# Designing a nanobody against a bacterial DUF7710 domain

The target is a bacterial DUF7710 domain-containing protein, and the binder is a nanobody. All structures here are computed, and every statement about binding is a prediction from a modeled interface, not a measurement.

Target sequence: MLVPFREQVLAMHPPDSVWIFVGAKARFPSGVFANVADAEKWIAEHRLTGVLTEYRVGVGAFDQALREGTFEPRDEREKSPEFIGRFSSASQKHYHYEDGARD

Starting nanobody: QVQLVESGGGLVQAGGSLRLSCAASGLTISTRALGWFRQAPGKEREFVAAISFNDITDYADSVKGRFTISRDNSKNTQYLQMNSLKPEDTAVYYCAADRGPFGLLREEYGYWGQGTQVTVSS

Computed backbone of the complex, before any changes:
Amino acid sequence: MLVPFREQVLAMHPPDSVWIFVGAKARFPSGVFANVADAEKWIAEHRLTGVLTEYRVGVGAFDQALREGTFEPRDEREKSPEFIGRFSSASQKHYHYEDGARD
Amino acid sequence: QVQLVESGGGLVQAGGSLRLSCAASGLTISTRALGWFRQAPGKEREFVAAISFNDITDYADSVKGRFTISRDNSKNTQYLQMNSLKPEDTAVYYCAADRGPFGLLREEYGYWGQGTQVTVSS
């Protein structure tokens, strides 16, 4: 059975999600990983404290939450550029780390 | 079991200051968002201040410039410094912790204290 070249190329594209680590007291991410296992190895090696959060590639967190029905804006503030640009949610998969270990 | 215990409330003259504390047990706060909410009689509970796991702060417009949220992860405790108090600040103040790290969405605050009364006399 032959798979068309276009379908083969699409099946080999990058992962749908990445894992982003932000350390406690850090203002910015310090690592981006394709999977949790690689992130956790690095977190353990350096005994890091922080949060590892999943993000979909190619879509903002606010828009993903709307698609999944995990968030509905309640008023005009929750539709503002400031709110959208800051958006994150506990419904995004995330793990907490303390001194290199998952909390 | 998780417990959040507020202290530091009381009666104060307008223009005065109070510092609220909220000690957590059963929950490590170092990678969580924390917040303060308040409820005056006959009103809905309203947002006052939040601090993300990485110390990004947010405040209700009515308290900006007067209130400061902070945390001390080594004591597993958060604080609300309240300056230039007004009679309108009279309410029961509740500390809260988010199930997650960010503190943006008030419905995601899953842990709550019992509340401490703040009364500001004119």

Numbering is sequential along each chain and follows no antibody scheme.

The starting design uses all three CDR loops. In CDR1, Ser30 and Thr31 hydrogen-bond to the target's Glu98 and His96, respectively. In CDR2, Phe53 rests on target Val22, Ala24 and Val51, Asn54 hydrogen-bonds to the backbone of target Ala26, and Asp58 pairs with target Arg86. CDR3 sets Leu104 and Leu105 against a patch rich in phenylalanines, while its Glu107 forms a salt bridge with target Arg74.

Each candidate is made from and compared with the template, meaning the best design so far.

## Candidate 1

With arginine in place of Thr28 in CDR1, binding is predicted to stay about the same. The threonine only grazes the target's Glu98 and Asp103, whereas the longer, positive arginine lies against Glu98 and forms a salt bridge. Binder Arg99 also gains a backbone hydrogen bond to target His94. These contacts bring no clear benefit here, and the starting design remains the template.

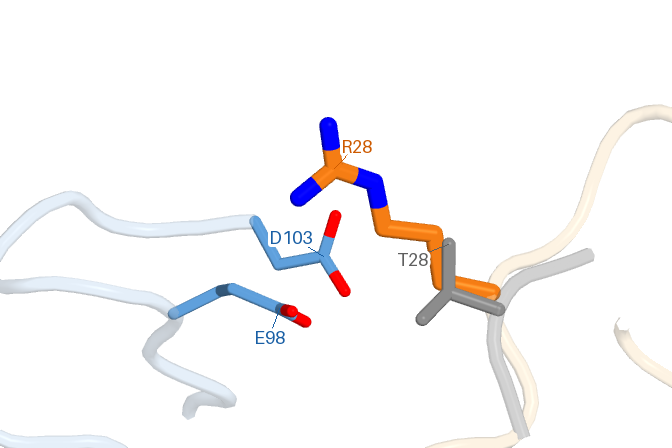
Arginine in place of Thr28 near Glu98 and Asp103, with the old side chain gray, the new one orange and target residues blue. In every panel, a dashed line is a polar contact in that particular model; the description keeps to bonds found in a majority of the models.

## Candidate 2

For the variant with asparagine in place of Ser30 and arginine in place of Glu107, predicted affinity rises. Asn30 keeps the serine's hydrogen bond to target Glu98. In CDR3, Arg107 gives up the salt bridge to target Arg74 for one to Glu78, lies along Phe71 and Arg74, and hydrogen-bonds to the backbone of Glu72.

That broader fit plausibly outweighs the like charge of Arg74, although this candidate cannot separate the mutations. Elsewhere, binder Asp58 loses target Arg86 and binder Leu104 leaves target Phe83. Both mutations enter the template.

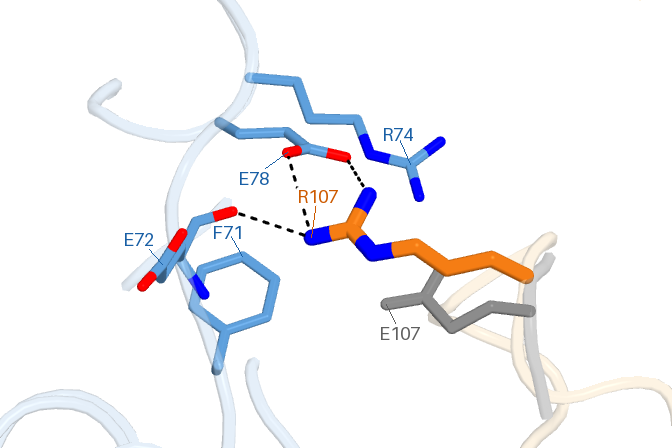
Arginine in place of Glu107, with target Phe71, Glu72, Arg74 and Glu78.

## Candidate 3

Judged against the template, valine in place of Asn54 together with leucine in place of Arg107 gives much weaker predicted binding. The variant has no reliable pose, so its contacts cannot be read. Valine lacks an amide for hydrogen bonding to the backbone of target Ala26, and leucine has no charge to pair with target Glu78. Either loss could matter, and neither mutation is kept.

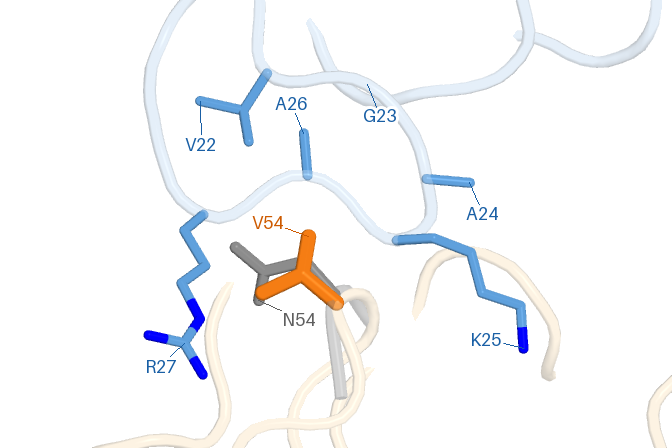
Valine in place of Asn54, beside the target stretch from Val22 to Arg27.

## Candidate 4

When glutamate is put back in place of Arg107, binding should weaken. The glutamate merely brushes target Arg74, and the links to Phe71, Glu72 and Glu78 disappear. Binder Asp58 regains target Arg86, and several packing contacts shift in other places. Because Asn30 is still present, this comparison isolates the advantage of arginine over glutamate at 107. The template keeps Arg107.

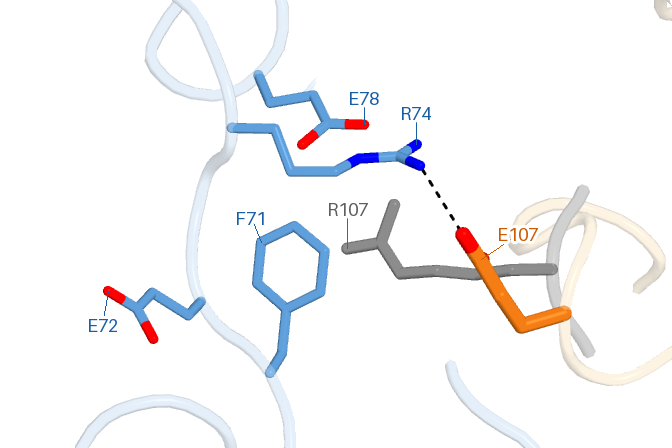
Glutamate in place of Arg107, with target Phe71, Glu72, Arg74 and Glu78.

## Candidate 5

For the variant with arginine in place of Thr28, now alongside Asn30 and Arg107, predicted affinity rises. A glancing contact with target Glu98 and Asp103 again becomes a salt bridge to Glu98, which suits this acidic spot. The same bridge forms in candidate 1 without a gain, so its value seems to depend on the rest of the binder in a way the contacts do not explain. Arg28 joins the template.

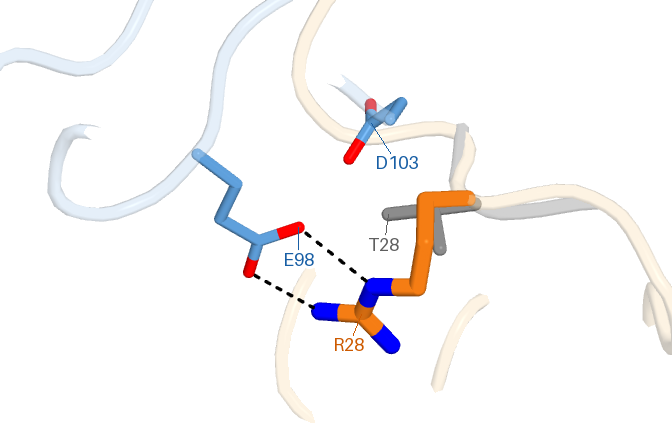
Arginine in place of Thr28, with target Glu98 and Asp103.

## Candidate 6

Relative to the template, glycine in place of Leu105 with glutamate in place of Arg107 diminishes predicted binding. Leu105 nestles among the target's Phe71, Phe83, Phe87 and Ser89, while glycine holds no lasting contact. Glu107 only skims target Phe71, and a new salt bridge from binder Asp58 to target Arg77 does not make up the difference.

Emptying an aromatic patch is probably costly, but glutamate at 107 is already unfavorable alone, so the glycine's share is unknown. The template stands.

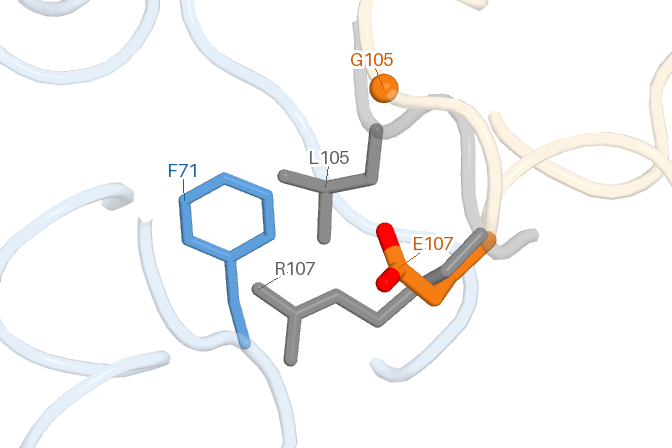
Glycine in place of Leu105 and glutamate in place of Arg107, with target Phe71 and the old binder laid onto the new pose.

## Candidate 7

With tyrosine in place of Asp55 and leucine in place of Gly100, binding is expected to weaken sharply. No dependable pose emerges. In the template, Asp55 of CDR2 forms a salt bridge with target Lys25, and Gly100 of CDR3 lightly touches target Ser89, Ala90, His94 and His96. Tyrosine removes the charge pairing and leucine may crowd the loop, but their effects cannot be separated. Both are dropped.

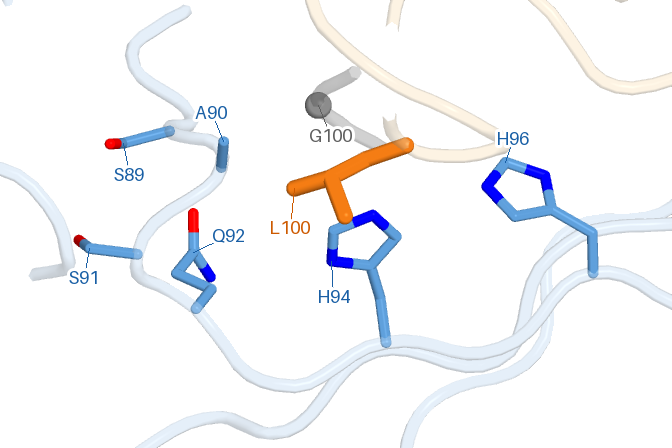
Leucine in place of Gly100, laid onto the template's pose near target Ser89, Ala90, His94 and His96.

## Candidate 8

For the variant with methionine in place of Phe53 and lysine in place of Pro101, predicted affinity falls steeply. Its placement on the target is too uncertain to interpret. In the template, Phe53 covers target Val22, Ala24 and Val51, and Pro101 sits against target Thr53, Ser89 and His94. Exchanging rigid rings for flexible chains could loosen the fit at either site. Neither mutation is carried forward.

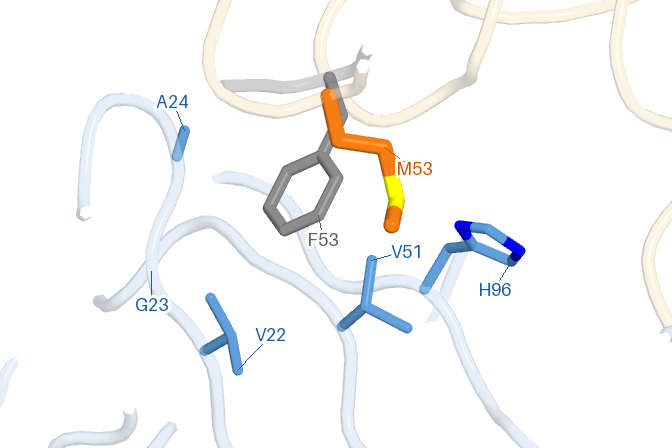
Methionine in place of Phe53, laid onto the template's pose near target Val22, Ala24 and Val51.

## Candidate 9

Judged against the template, leucine in place of Arg32 with aspartate in place of Gly100 leaves predicted binding about level. In CDR1, Leu32 retains little of the arginine's packing on target His96. Asp100 makes firmer contact than glycine, resting on target Ala90 and hydrogen-bonding to its backbone.

Nearby, the backbone hydrogen bond of binder Arg99 moves from target His94 to His96, and binder Glu108 loses its bond to target Ser89. Gains and losses may cancel, and the template is unchanged.

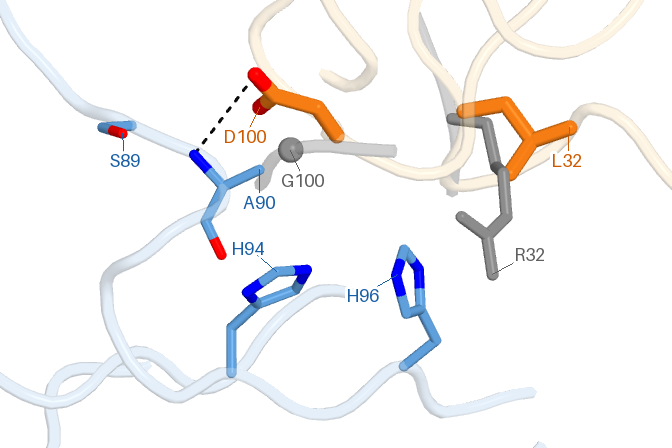
Aspartate in place of Gly100 and leucine in place of Arg32, with target Ser89, Ala90, His94 and His96.

## Candidate 10

When glycine in place of Ala33 is combined with tyrosine in place of Phe102, binding should strengthen greatly. Position 33 in CDR1 makes no lasting target contact with either residue. In CDR3, Tyr102 keeps the phenylalanine's packing on target Val22 and Ser88, extends it to Val51 and Thr53, and hydrogen-bonds to Thr53.

A ring tipped with a hydroxyl suits a strand surface that mixes valines with a threonine. The visible gains are at the tyrosine, but Gly33 could help indirectly through loop shape, so the credit belongs to the pair. Both enter the template.

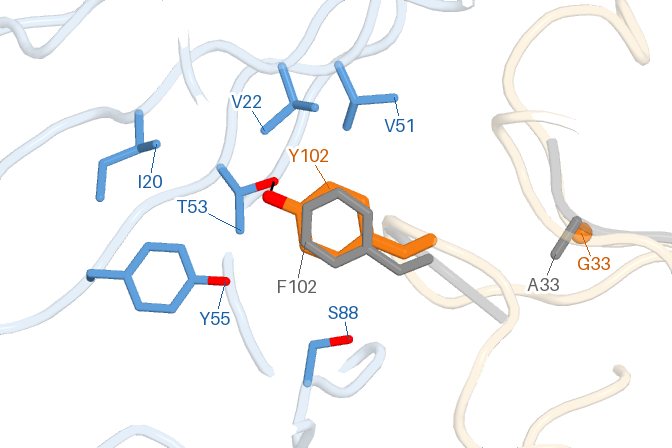
Tyrosine in place of Phe102 and glycine in place of Ala33, with target Val22, Val51, Thr53 and Ser88.

## Candidate 11

For the variant with asparagine in place of Gly100, predicted affinity drops sharply. The glycine lies lightly against target Ser89, Ala90, His94 and His96, and the variant yields no trustworthy pose. Size alone is an incomplete explanation, since the similarly sized aspartate is tolerated in candidate 9, alongside Leu32 and on an earlier template. What fits here may depend on both chemistry and surroundings. Gly100 stays.

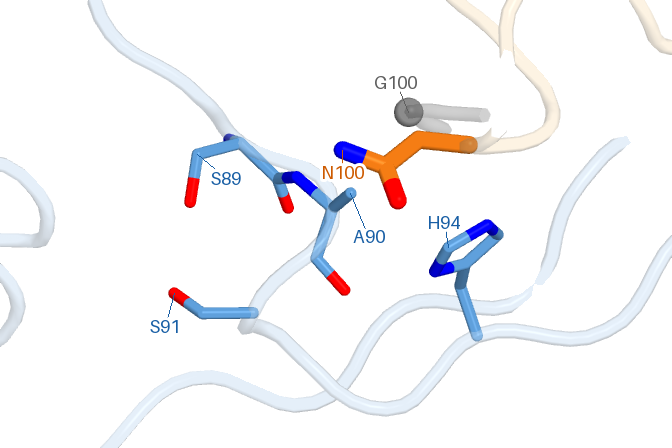
Asparagine in place of Gly100, laid onto the template's pose near target Ser89, Ala90, Ser91 and His94.

## Candidate 12

Compared with the template, glutamine in place of Asn54 with asparagine in place of Gly100 greatly diminishes predicted binding. Without a reliable pose, the fate of the hydrogen bond from position 54 to target Ala26 is unknown. Asn100 alone has a similar result, so this candidate says little about the glutamine. Both are set aside.

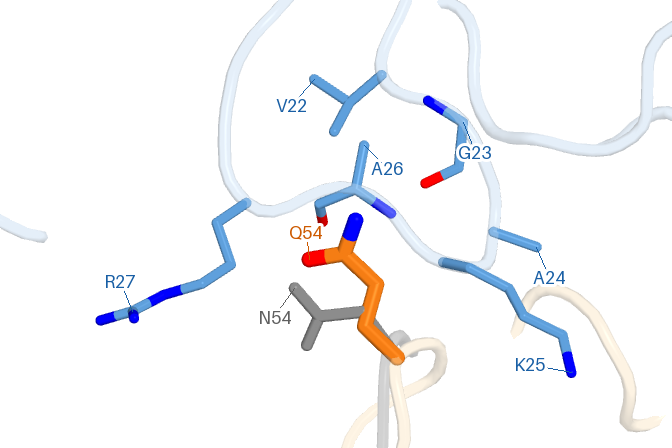
Glutamine in place of Asn54, laid onto the template's pose beside target Val22 through Arg27.

## Candidate 13

With asparagine in place of both Asp58 and Gly100, binding should weaken severely. Again the variant cannot be placed with confidence. Asp58 in CDR2 has no regular target partner in this template, and removing its charge does not rescue a design carrying Asn100. The template is retained.

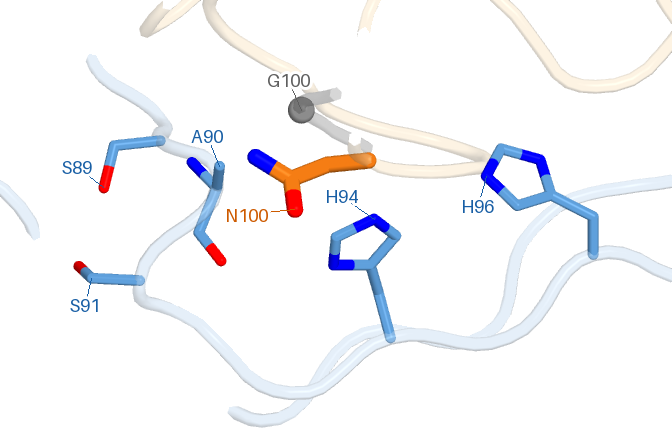
Asparagine in place of Gly100, laid onto the template's pose near target Ser89, Ala90, His94 and His96.

## Candidate 14

For the variant with leucine in place of Ile29 and asparagine in place of Asp58, predicted affinity falls. Neither position holds a steady target contact before or after. In CDR3, however, Arg99 loses its packing on target Ala90, and Leu105 comes away from target Phe87. This suggests an indirect effect on how the loops sit, from either mutation or both. Neither is kept.

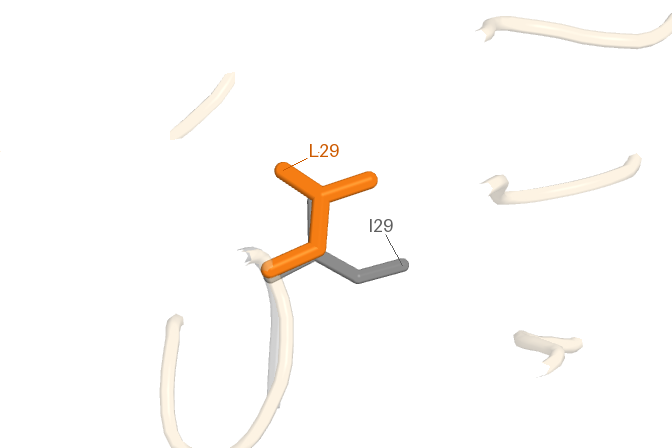
Leucine in place of Ile29, with no target residue close enough to be drawn.

## Candidate 15

Judged against the template, glutamine in place of Asn54 on its own gives much weaker predicted binding. The glutamine keeps the hydrogen bond to the backbone of target Ala26 and even adds packing on that residue, so the contacts do not account for the drop. Its extra methylene may make the same bond harder to form without strain. Asn54 stays.

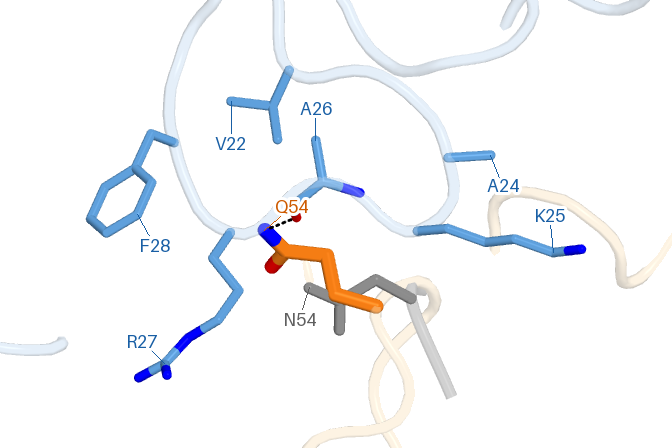
Glutamine in place of Asn54, with target Ala24, Lys25, Ala26 and Arg27.

## Candidate 16

When lysine stands in place of Pro101, binding is expected to weaken greatly. The proline packs against target Thr53, Ser89 and His94. Lysine keeps Thr53, reaches Val51 and hydrogen-bonds to the backbone of Ser89, but leaves His94. Binder Tyr102 also loses target Val51, and binder Arg99 loses target Ala90.

Proline probably holds CDR3 in a shape that serves its neighbors, while lysine brings flexibility and a charge with no acidic partner. The template keeps Pro101.

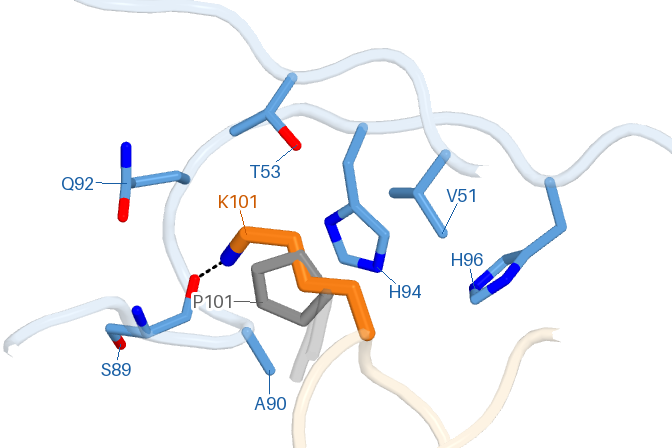
Lysine in place of Pro101, with target Val51, Thr53, Ser89 and His94.

## Candidate 17

For the variant with glutamine in place of Asn54 and asparagine in place of Asp58, predicted affinity falls steeply. Gln54 retains the hydrogen bond to target Ala26 and packs on Lys25 and Ala26, while position 58 stays free of steady contacts. Binder Phe53 gains a backbone hydrogen bond with target Lys25, and binder Asn30 loses its bond to target Glu98. The result resembles that of Gln54 alone, and neither mutation is kept.

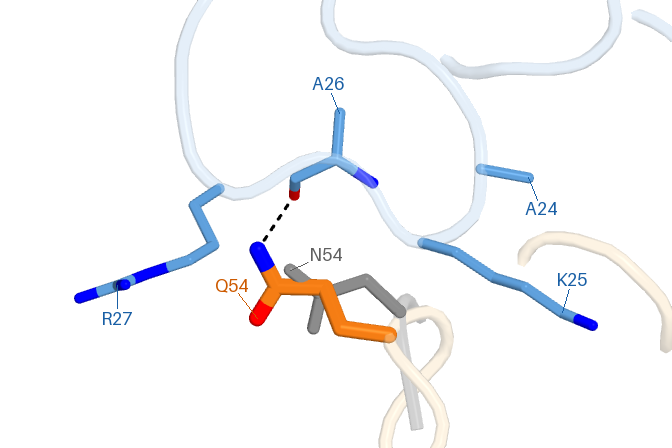
Glutamine in place of Asn54, with target Ala24, Lys25, Ala26 and Arg27.

## The final design

The best design is candidate 10, which differs from the start by Arg28, Asn30, Gly33, Tyr102 and Arg107. Its modeled interface is confident, and it is predicted to bind far better than the starting nanobody.

Final sequence: QVQLVESGGGLVQAGGSLRLSCAASGLRINTRGLGWFRQAPGKEREFVAAISFNDITDYADSVKGRFTISRDNSKNTQYLQMNSLKPEDTAVYYCAADRGPYGLLRREYGYWGQGTQVTVSS

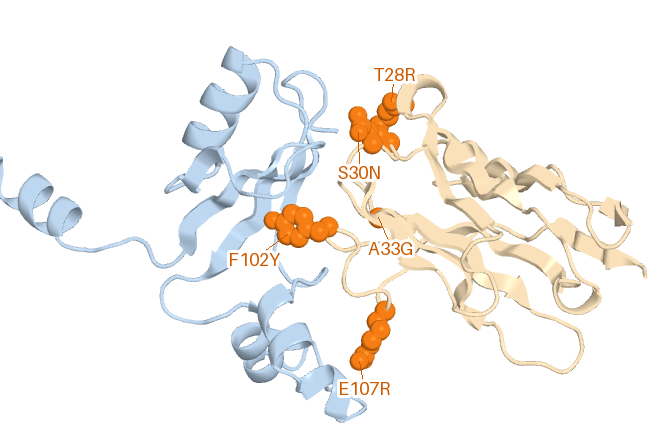
The final complex, with the target pale blue, the binder pale orange and the side chains that differ from the start as orange spheres.

## What this target wants from a binder

The predictions favor positive side chains at the target's acidic spots: arginine at binder position 107 for Glu78 and, in the later background, arginine at 28 for Glu98. They favor tyrosine at 102, tested only together with Gly33, to cover the target's Val22 and Val51 and hydrogen-bond to its Thr53. Beside it, the compact ring of Pro101 is preferred to lysine, and in CDR2 the short amide of Asn54 is preferred for the backbone of target Ala26.

Other contacts carry the modeled interface without having been tested singly. Binder Phe53 supplies an aromatic ring for the target's valines, and Leu105 a hydrophobic side chain for its Phe71, Phe83 and Phe87. Binder Asn30, Thr31, Arg99 and Glu108 hydrogen-bond to target Glu98, His96, His94 and Ala90, respectively.

The predictions disfavor glutamine at 54, asparagine at 100, lysine at 101 and glutamate at 107. Glycine is the safest choice at 100, although aspartate is tolerated in one combination. Even conservative changes away from the interface, such as Leu29 with Asn58, can lower predicted binding, and an added contact does not by itself signal a better design.